# Antibody substitutions against a Clostridia U32 family peptidase

The target was a U32 family peptidase from Clostridia, or possibly one domain of it: MEAILVQVNPKEIDFLNKIIEGYDGLAMVTTADAKEGLVEVHVTPDTREEVIRILEDFPVPVKILRR

The starting Fv, with heavy (HC) and light (LC) chains each numbered sequentially: VH: DVQLKQSGPGLVQPSQSLSITCTVSGFSLSDHSVHWVRQSPGKGLEWLGVILLRGIKFYNAAFISRLTISKDNSKSQVFFKMNSLQANDTGIYYCGRDQKNGVIIYWGQGTSVTVSS VL: DIQMTQTTSSLSASLGDRVTISCRASQDADEVVNWYQQKPDGTVKLLIYYADNLASGVPSRFSGSGSGTDYSLTISNLEQEDIATYFCQQNWSFPPTFGGGTKLEIK

In silico complex, binder last:
């Protein structure tokens, strides 16, 4: 399983988690640094492209730091 | 060309429901989120909610008890329903396509809604 | 929630003027502030996104600036077609919120 590293408003980490969890089985989320808003989005090769599309159209700002 | 075309009633009686259909073209609802925004007299624009790629919805807390957003990807349609309208719900209602992370670049023409008191 | 305040609800100016419309966020919006134009016929158009980026097809006489809690939209060389209501919007913190609008009129 590979991780996409993203940065969001720290206050929106829980919102990010809820949105990703709503895509049942697509990805898993772990917080890398809560103060800096750093989050790892764990994907498979099969889900990577769809998850990137979701992050790029996310309803709040998401900075993709490492694909 | 990206287009969002809105339908729905312009005059609504108090306590009735408002239904607006936003028909999209030039993009797929499986690829982009759709937002709803209204303008009421004296209040400016208010964000109402969004329906995401796989149909997950988020609503403004002030409207969550009476607002339902849904869609049919195969018909390229997004549906907006708000219950129990009152006079202060009078305004212009818009659908809009997300460009990147909540930036609404393509807007429908708006649906003018008047709630008679 | 982040509240967006446009203290000037109506502004009058002359053709050719330079006009600045202000918007204040109740807390740091991290430059995630957009500006929209609503024409008298109800048509809405994105002008500026993320504080200072000009949207495609928008005339260069429009510009945005700001950081933290203070943001502004500037229109140079005001033209008749710029008669509209202008709204700021933050999207840093869910839910997105709009300012109350500033109606621009020509003297």
């Amino acid at each position: 399983m590979e991780a996409i590293l993203v940065q969001v408003n720290p206050k929106e980490i829980d919102f990010l988690n809820k949105i990703i969890e709503g895509y049942d089985g697509l990805a898993m989320v772990t917080t890398a640094d809560a103060k800096e808003g750093l989050v790892e989005v764990h994907v498979t090769p099969d889900t990577r492209e769809e998850v990137i599309r979701i992050l790029e159209d996310f309803p709040v700002p998401v900075k993709i730091l490492r694909r | 060309d990206v287009q969002l075309k809105q339908s729905g009633p312009g005059l609504v009686q108090p306590s009735q429901s408002l239904s607006i259909t936003c028909t999209v073209s030039g993009f797929s609802l499986s690829d982009h989120s759709v937002h709803w925004v209204r303008q009421s007299p004296g209040k400016g624009l208010e964000w109402l909610g969004v329906i995401l790629l796989r149909g997950i919805k988020f609503y403004n807390a002030a409207f969550i008890s009476r607002l339902t957003i849904s869609k049919d990807n195969s018909k390229s349609q997004v549906f907006f329903k708000m219950n129990s309208l009152q006079a202060n719900d009078t305004g212009i209602y818009y659908c809009g396509r997300d460009q990147k992370n909540g930036v609404i670049i393509y807007w429908g023409q708006g649906t003018s809604v008047t709630v008679s008191s | 929630d982040i509240q967006m305040t446009q203290t000037t609800s109506s502004l009058s100016a002359s053709l050719g003027d330079r006009v600045t419309i202000s918007c204040r966020a109740s807390q740091d919006a991290d430059e995630v502030v957009n500006w929209y134009q609503q024409k008298p016929d109800g048509t809405v158009k994105l002008l500026i996104y993320y504080a200072d980026n000009l949207a495609s097809g928008v005339p260069s006489r429009f510009s945005g600036s700001g950081s933290g809690t203070d943001y502004s939209l500037t229109i140079s060389n005001l033209e008749q077609e710029d008669i509209a209501t202008y709204f700021c919007q933050q999207n840093w913190s869910f839910p997105p919120t709009f300012g109350g609008g500033t109606k621009l009129e020509i003297k």

All structures and binding effects here were predicted, not measured, and may be mistaken.

## HC Phe58Ile and HC Asn101Ile

The mutant combining HC Phe58Ile and HC Asn101Ile scored far below the starting design, which remained the incumbent. HC Phe58 had packed on target Phe15 and Ile19, while HC Asn101 hydrogen-bonded to the backbone of target Leu55, Phe58 and Val60. Isoleucine offers neither a ring nor an amide, but the mutant could not be placed reliably, and neither loss could be singled out.

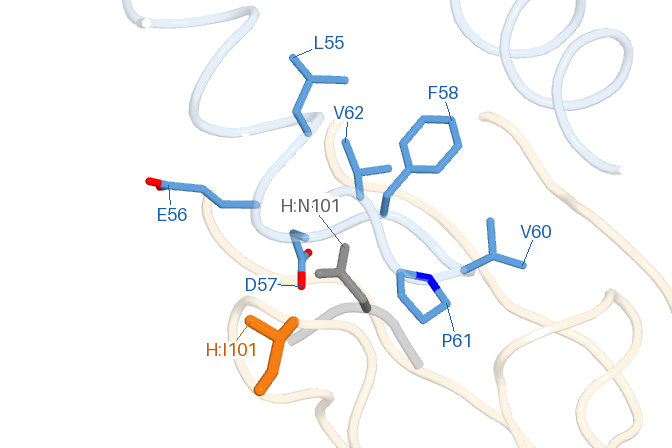
HC Asn101Ile near target Leu55, Phe58, Val60 and Pro61, with the old side chain gray, the new one orange and target residues blue. Only one of the repeated predictions is pictured each time, with dashes for its possible hydrogen bonds; the discussion ignores those that don't recur across predictions.

## HC Ile56Leu and LC Ser93Phe

With HC Ile56Leu and LC Ser93Phe, the antibody was predicted to bind better and became the incumbent. In CDR-H2, leucine kept isoleucine's contacts with target Gly22 and Tyr23 and also reached Ile19. In CDR-L3, a hydrogen bond to target Glu12 gave way to packing on Lys11. Either substitution may have helped by burying more nonpolar surface.

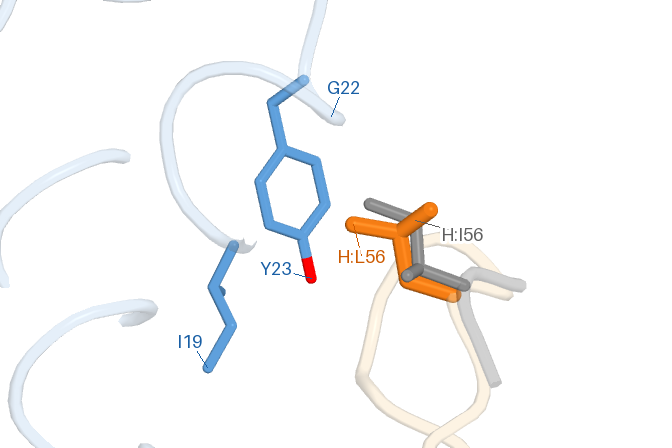
HC Ile56Leu beside target Ile19, Gly22 and Tyr23.

## HC Phe58Met

HC Phe58Met scored below the incumbent. Methionine packed on target Pro59 instead of Phe15 and Ile19, suggesting that a flexible chain covered this helical patch less well than a flat ring.

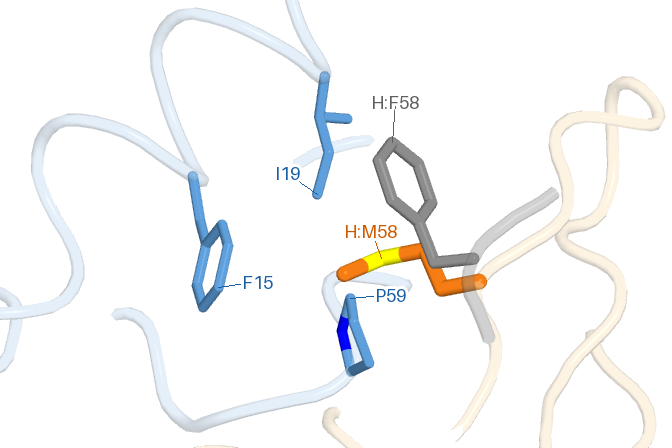
HC Phe58Met with target Phe15, Ile19 and Pro59.

## HC His32Tyr and HC Leu52Tyr

Introducing HC His32Tyr and HC Leu52Tyr made predicted binding far worse. The histidine had only grazed target Asp57, and the leucine had rested on Pro59. One or both larger rings may have crowded the interface, though no dependable model showed this.

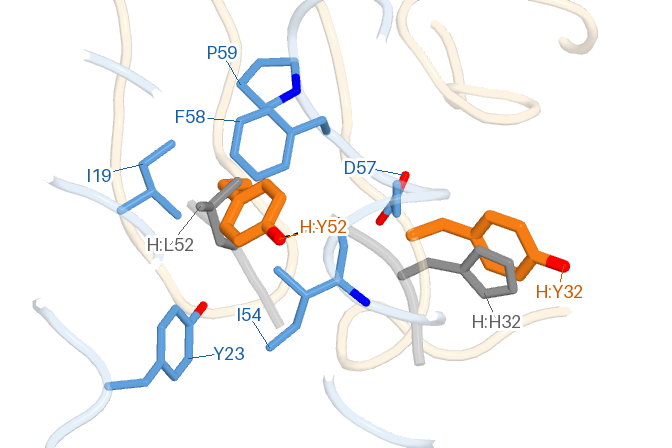
HC His32Tyr and HC Leu52Tyr near target Ile19, Asp57 and Pro59.

## HC Gly102Leu and LC Phe93Asn

The mutant carrying HC Gly102Leu and LC Phe93Asn scored about level with the incumbent and was not kept. Glycine's backbone hydrogen bond to target Phe58 disappeared, and leucine only brushed Phe58 and Pro61. LC Asn93 hydrogen-bonded to target Asn9 in place of packing on Lys11. HC Asn101 and LC Trp92 also lost their packing on target Pro61, so gains and losses may have cancelled.

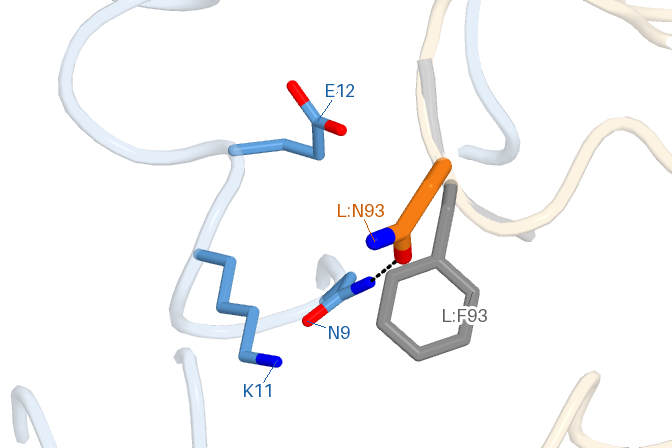
LC Phe93Asn beside target Asn9, Lys11 and Glu12.

## HC Leu56Val

HC Leu56Val was predicted to bind worse than the incumbent. Leucine had spanned target Ile19, Gly22 and Tyr23. The shorter valine plausibly lacked that reach, although its placement was uncertain.

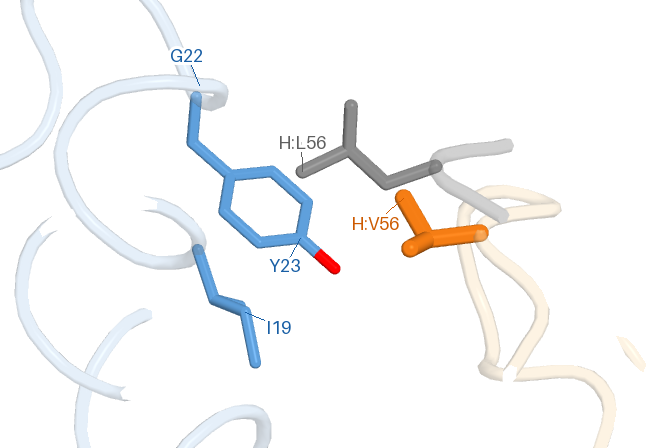
HC Leu56Val with target Ile19, Gly22 and Tyr23.

## HC Asn101Leu

On its own, HC Asn101Leu scored far below the incumbent. This CDR-H3 asparagine had hydrogen-bonded to the backbone of target Leu55, Glu56, Phe58 and Val60, where a helix ends. No reliable complex emerged, but leucine is similar in size, so the missing amide was the likely cause. The earlier isoleucine mutant fitted that reading.

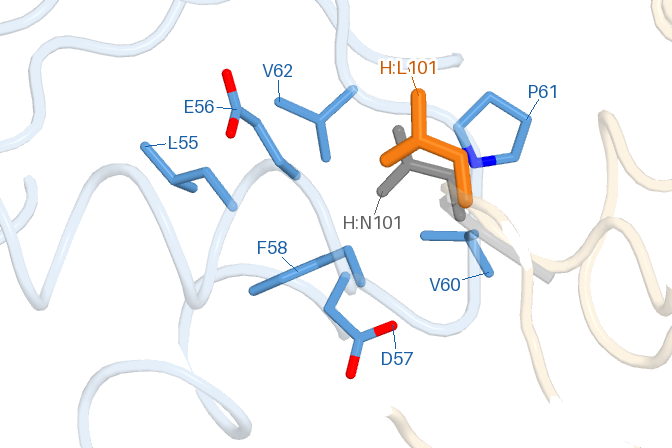
HC Asn101Leu near target Leu55, Glu56, Phe58 and Val60.

## HC Gly102Trp and LC Phe93His

Together, HC Gly102Trp and LC Phe93His were predicted to bind far worse. The glycine had lain against the backbone of target Phe58, and LC Phe93 against Lys11. Tryptophan may have been too bulky for a site that tolerated leucine, but the binding arrangement was unresolved and histidine could also have contributed.

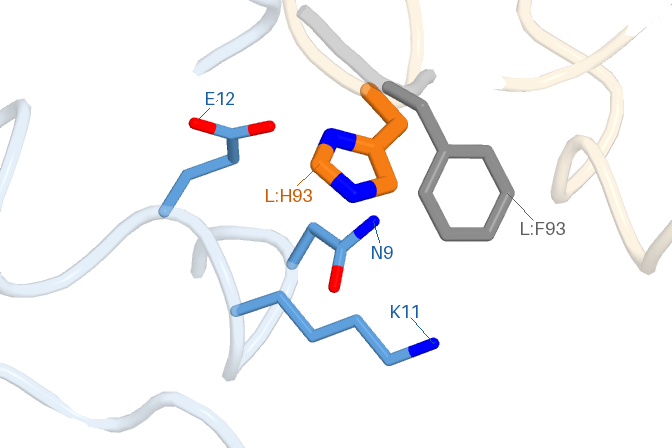
LC Phe93His near target Asn9, Lys11 and Glu12.

## HC Leu53Tyr and LC Trp92Ser

Pairing HC Leu53Tyr with LC Trp92Ser gave a mutant that scored far below the incumbent. The leucine had packed on target Ile54 and Asp57. The tryptophan had covered target Val8, Asn9 and Pro61, with a backbone hydrogen bond to Asn9. Crowding by tyrosine or lost coverage with serine could explain the result; the model was too uncertain to decide.

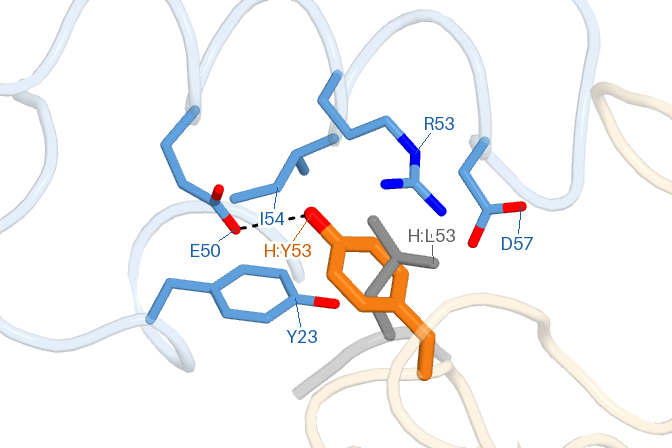
HC Leu53Tyr near target Tyr23, Ile54 and Asp57.

## HC Asp98Leu

HC Asp98Leu was predicted to bind far better and became the incumbent. The CDR-H3 aspartate had sat close to target Asp57, putting like charges together. Leucine made only glancing contact with target Asp57, Phe58 and Pro59, so relief of repulsion probably mattered more than its own packing.

Elsewhere, HC Leu52 gained packing on target Ile19, and HC Phe58 on Lys18. The improvement came despite lost hydrogen bonds from HC Ser30 to target Arg53 and from HC Asn101 to the backbone of target Phe58 and Val60.

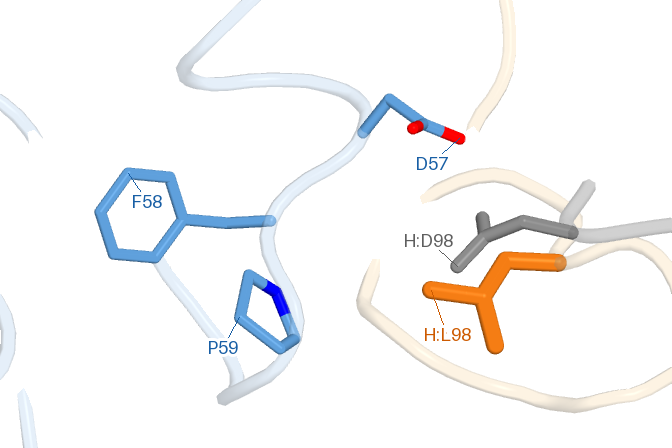
HC Asp98Leu beside target Asp57, Phe58 and Pro59.

## HC Gly102Ala and LC Asn91Thr

Adding HC Gly102Ala and LC Asn91Thr produced a mutant that scored above the incumbent and replaced it. Glycine had by then scarcely met target Phe58, whereas alanine packed on Val60 and Pro61. LC residue 91 stayed marginal, skimming target Pro59 to Pro61 before and only Pro61 afterwards.

HC His35 gained packing on target Pro59, while HC Arg54 lost packing on Glu50 and LC Val32 on Pro61. Alanine's methyl may have filled a small gap, though its effect was not isolated.

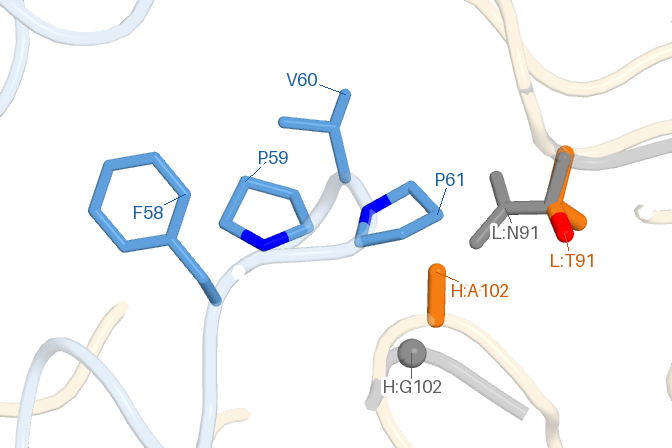
HC Gly102Ala and LC Asn91Thr along target Phe58, Pro59, Val60 and Pro61.

## HC Ser33Gly and HC Leu53Ile

Predicted binding hardly moved with HC Ser33Gly and HC Leu53Ile, so the incumbent stayed. Glycine kept the backbone hydrogen bond to target Asp57 but lost the one from serine's hydroxyl. Isoleucine retained target Ile54 and exchanged Asp57 for Tyr23 and Glu50. HC Leu52 left target Ile19, while HC His32 gained Asp57 and HC Arg54 gained Leu26, perhaps compensating.

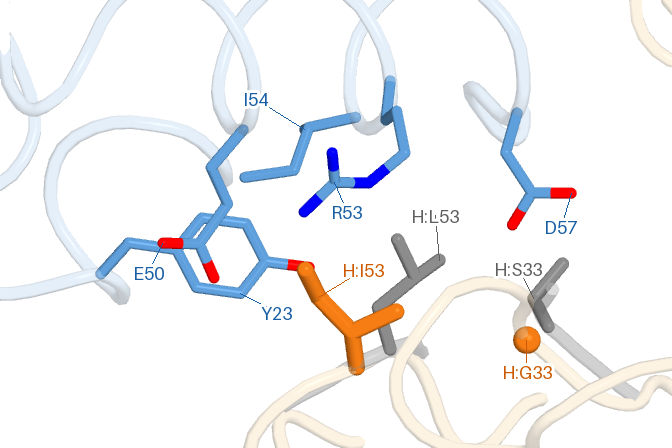
HC Ser33Gly and HC Leu53Ile with target Tyr23, Glu50, Ile54 and Asp57.

## HC Ser30Ala and HC Leu53Ile

HC Ser30Ala with HC Leu53Ile scored about the same as the incumbent and was not carried forward. Neither residue at HC 30 held a lasting target contact, and isoleucine packed on target Ile54 and Asp57 just as leucine had. The site apparently accepted either isomer.

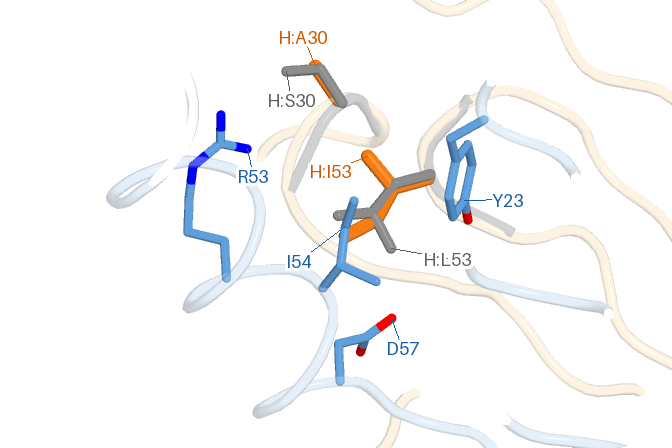
HC Ser30Ala and HC Leu53Ile with target Arg53, Ile54 and Asp57.

## HC Ser33His and LC Phe94His

The mutant bearing HC Ser33His and LC Phe94His was predicted to bind far worse. HC His33 packed on target Asp57 and bonded to its backbone, replacing serine's hydrogen-bonding pattern. LC His94 kept the backbone bond to target Glu12 and packing on Phe15, but lost Val60. HC Leu52 left target Pro59, and HC Leu53 traded Asp57 for a backbone bond to Tyr23. Bulk at HC 33 or a polar ring on a hydrophobic patch may have been responsible.

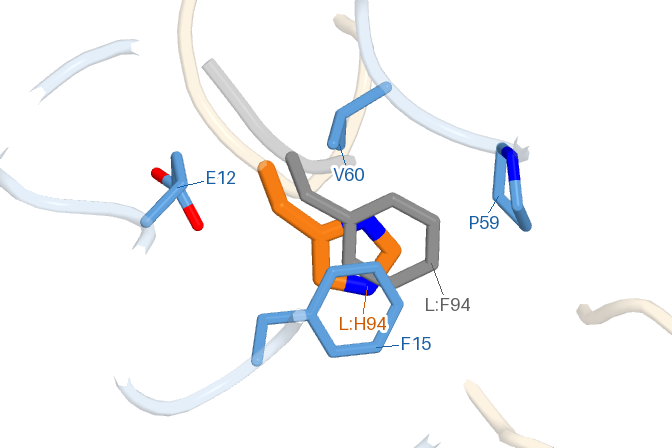
LC Phe94His beside target Glu12, Phe15 and Val60.

## HC Ser33Ile and HC Leu52Val

Combining HC Ser33Ile and HC Leu52Val put the mutant far below the incumbent in score. Isoleucine kept the backbone bond to target Asp57 and packed on Asp57, Phe58 and Pro59, but had no hydroxyl. Valine held target Pro59 and lost Ile19. HC His35 left target Pro59, and HC Leu53 again traded Asp57 for Tyr23. That recurring shift suggested that bulk at HC 33 displaced its neighbours, although valine may have shared the cost.

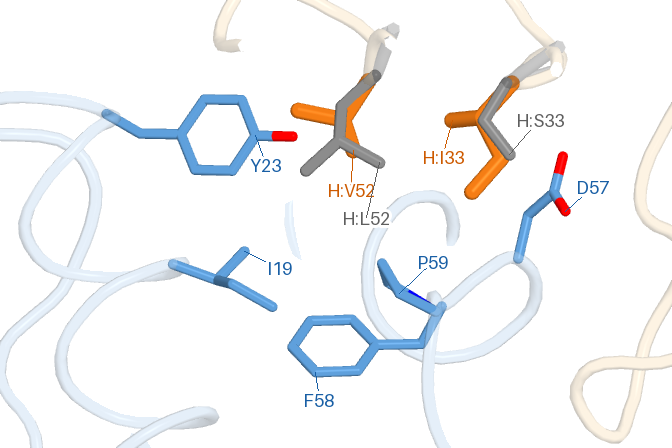
HC Ser33Ile and HC Leu52Val with target Ile19, Asp57, Phe58 and Pro59.

## The final design and the target's preferences

The best design carried HC Ile56Leu, Asp98Leu and Gly102Ala with LC Asn91Thr and Ser93Phe. It had a confidently modelled interface and was predicted to bind far better than the start.

Its sequence was: VH: DVQLKQSGPGLVQPSQSLSITCTVSGFSLSDHSVHWVRQSPGKGLEWLGVILLRGLKFYNAAFISRLTISKDNSKSQVFFKMNSLQANDTGIYYCGRLQKNAVIIYWGQGTSVTVSS VL: DIQMTQTTSSLSASLGDRVTISCRASQDADEVVNWYQQKPDGTVKLLIYYADNLASGVPSRFSGSGSGTDYSLTISNLEQEDIATYFCQQTWFFPPTFGGGTKLEIK

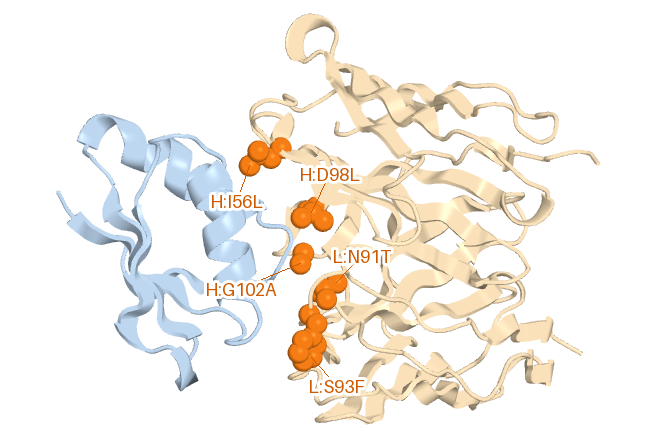
The final complex, with the target pale blue, the binder pale orange and side chains that differ from the start as orange spheres.

The predictions favored hydrophobic coverage of target Phe15, Ile19, Tyr23, Ile54 and the Pro59 to Pro61 loop. The best model supplied phenylalanine at HC 58 and LC 94 and leucine at HC 52 and 56, with leucine or isoleucine serving at HC 53. LC Trp92 and Phe93 covered target Asn9, and the latter also Lys11. At the edge, HC Asp31 and Arg54 formed salt bridges with target Arg53 and Glu50, respectively.

Near target Asp57, the predictions favored an uncharged residue at HC 98 and a small one at HC 33. They also favored asparagine at HC 101, although it ended with only packing on target Pro61, and alanine suited HC 102.

The clearest features to avoid were an acid at HC 98, leucine at HC 101, valine at HC 56 and methionine at HC 58. On the weaker evidence of paired substitutions, the predictions also disfavored bulk at HC 33, new aromatic rings at HC 32, 52, 53 or 102, and loss of LC Trp92 or Phe94.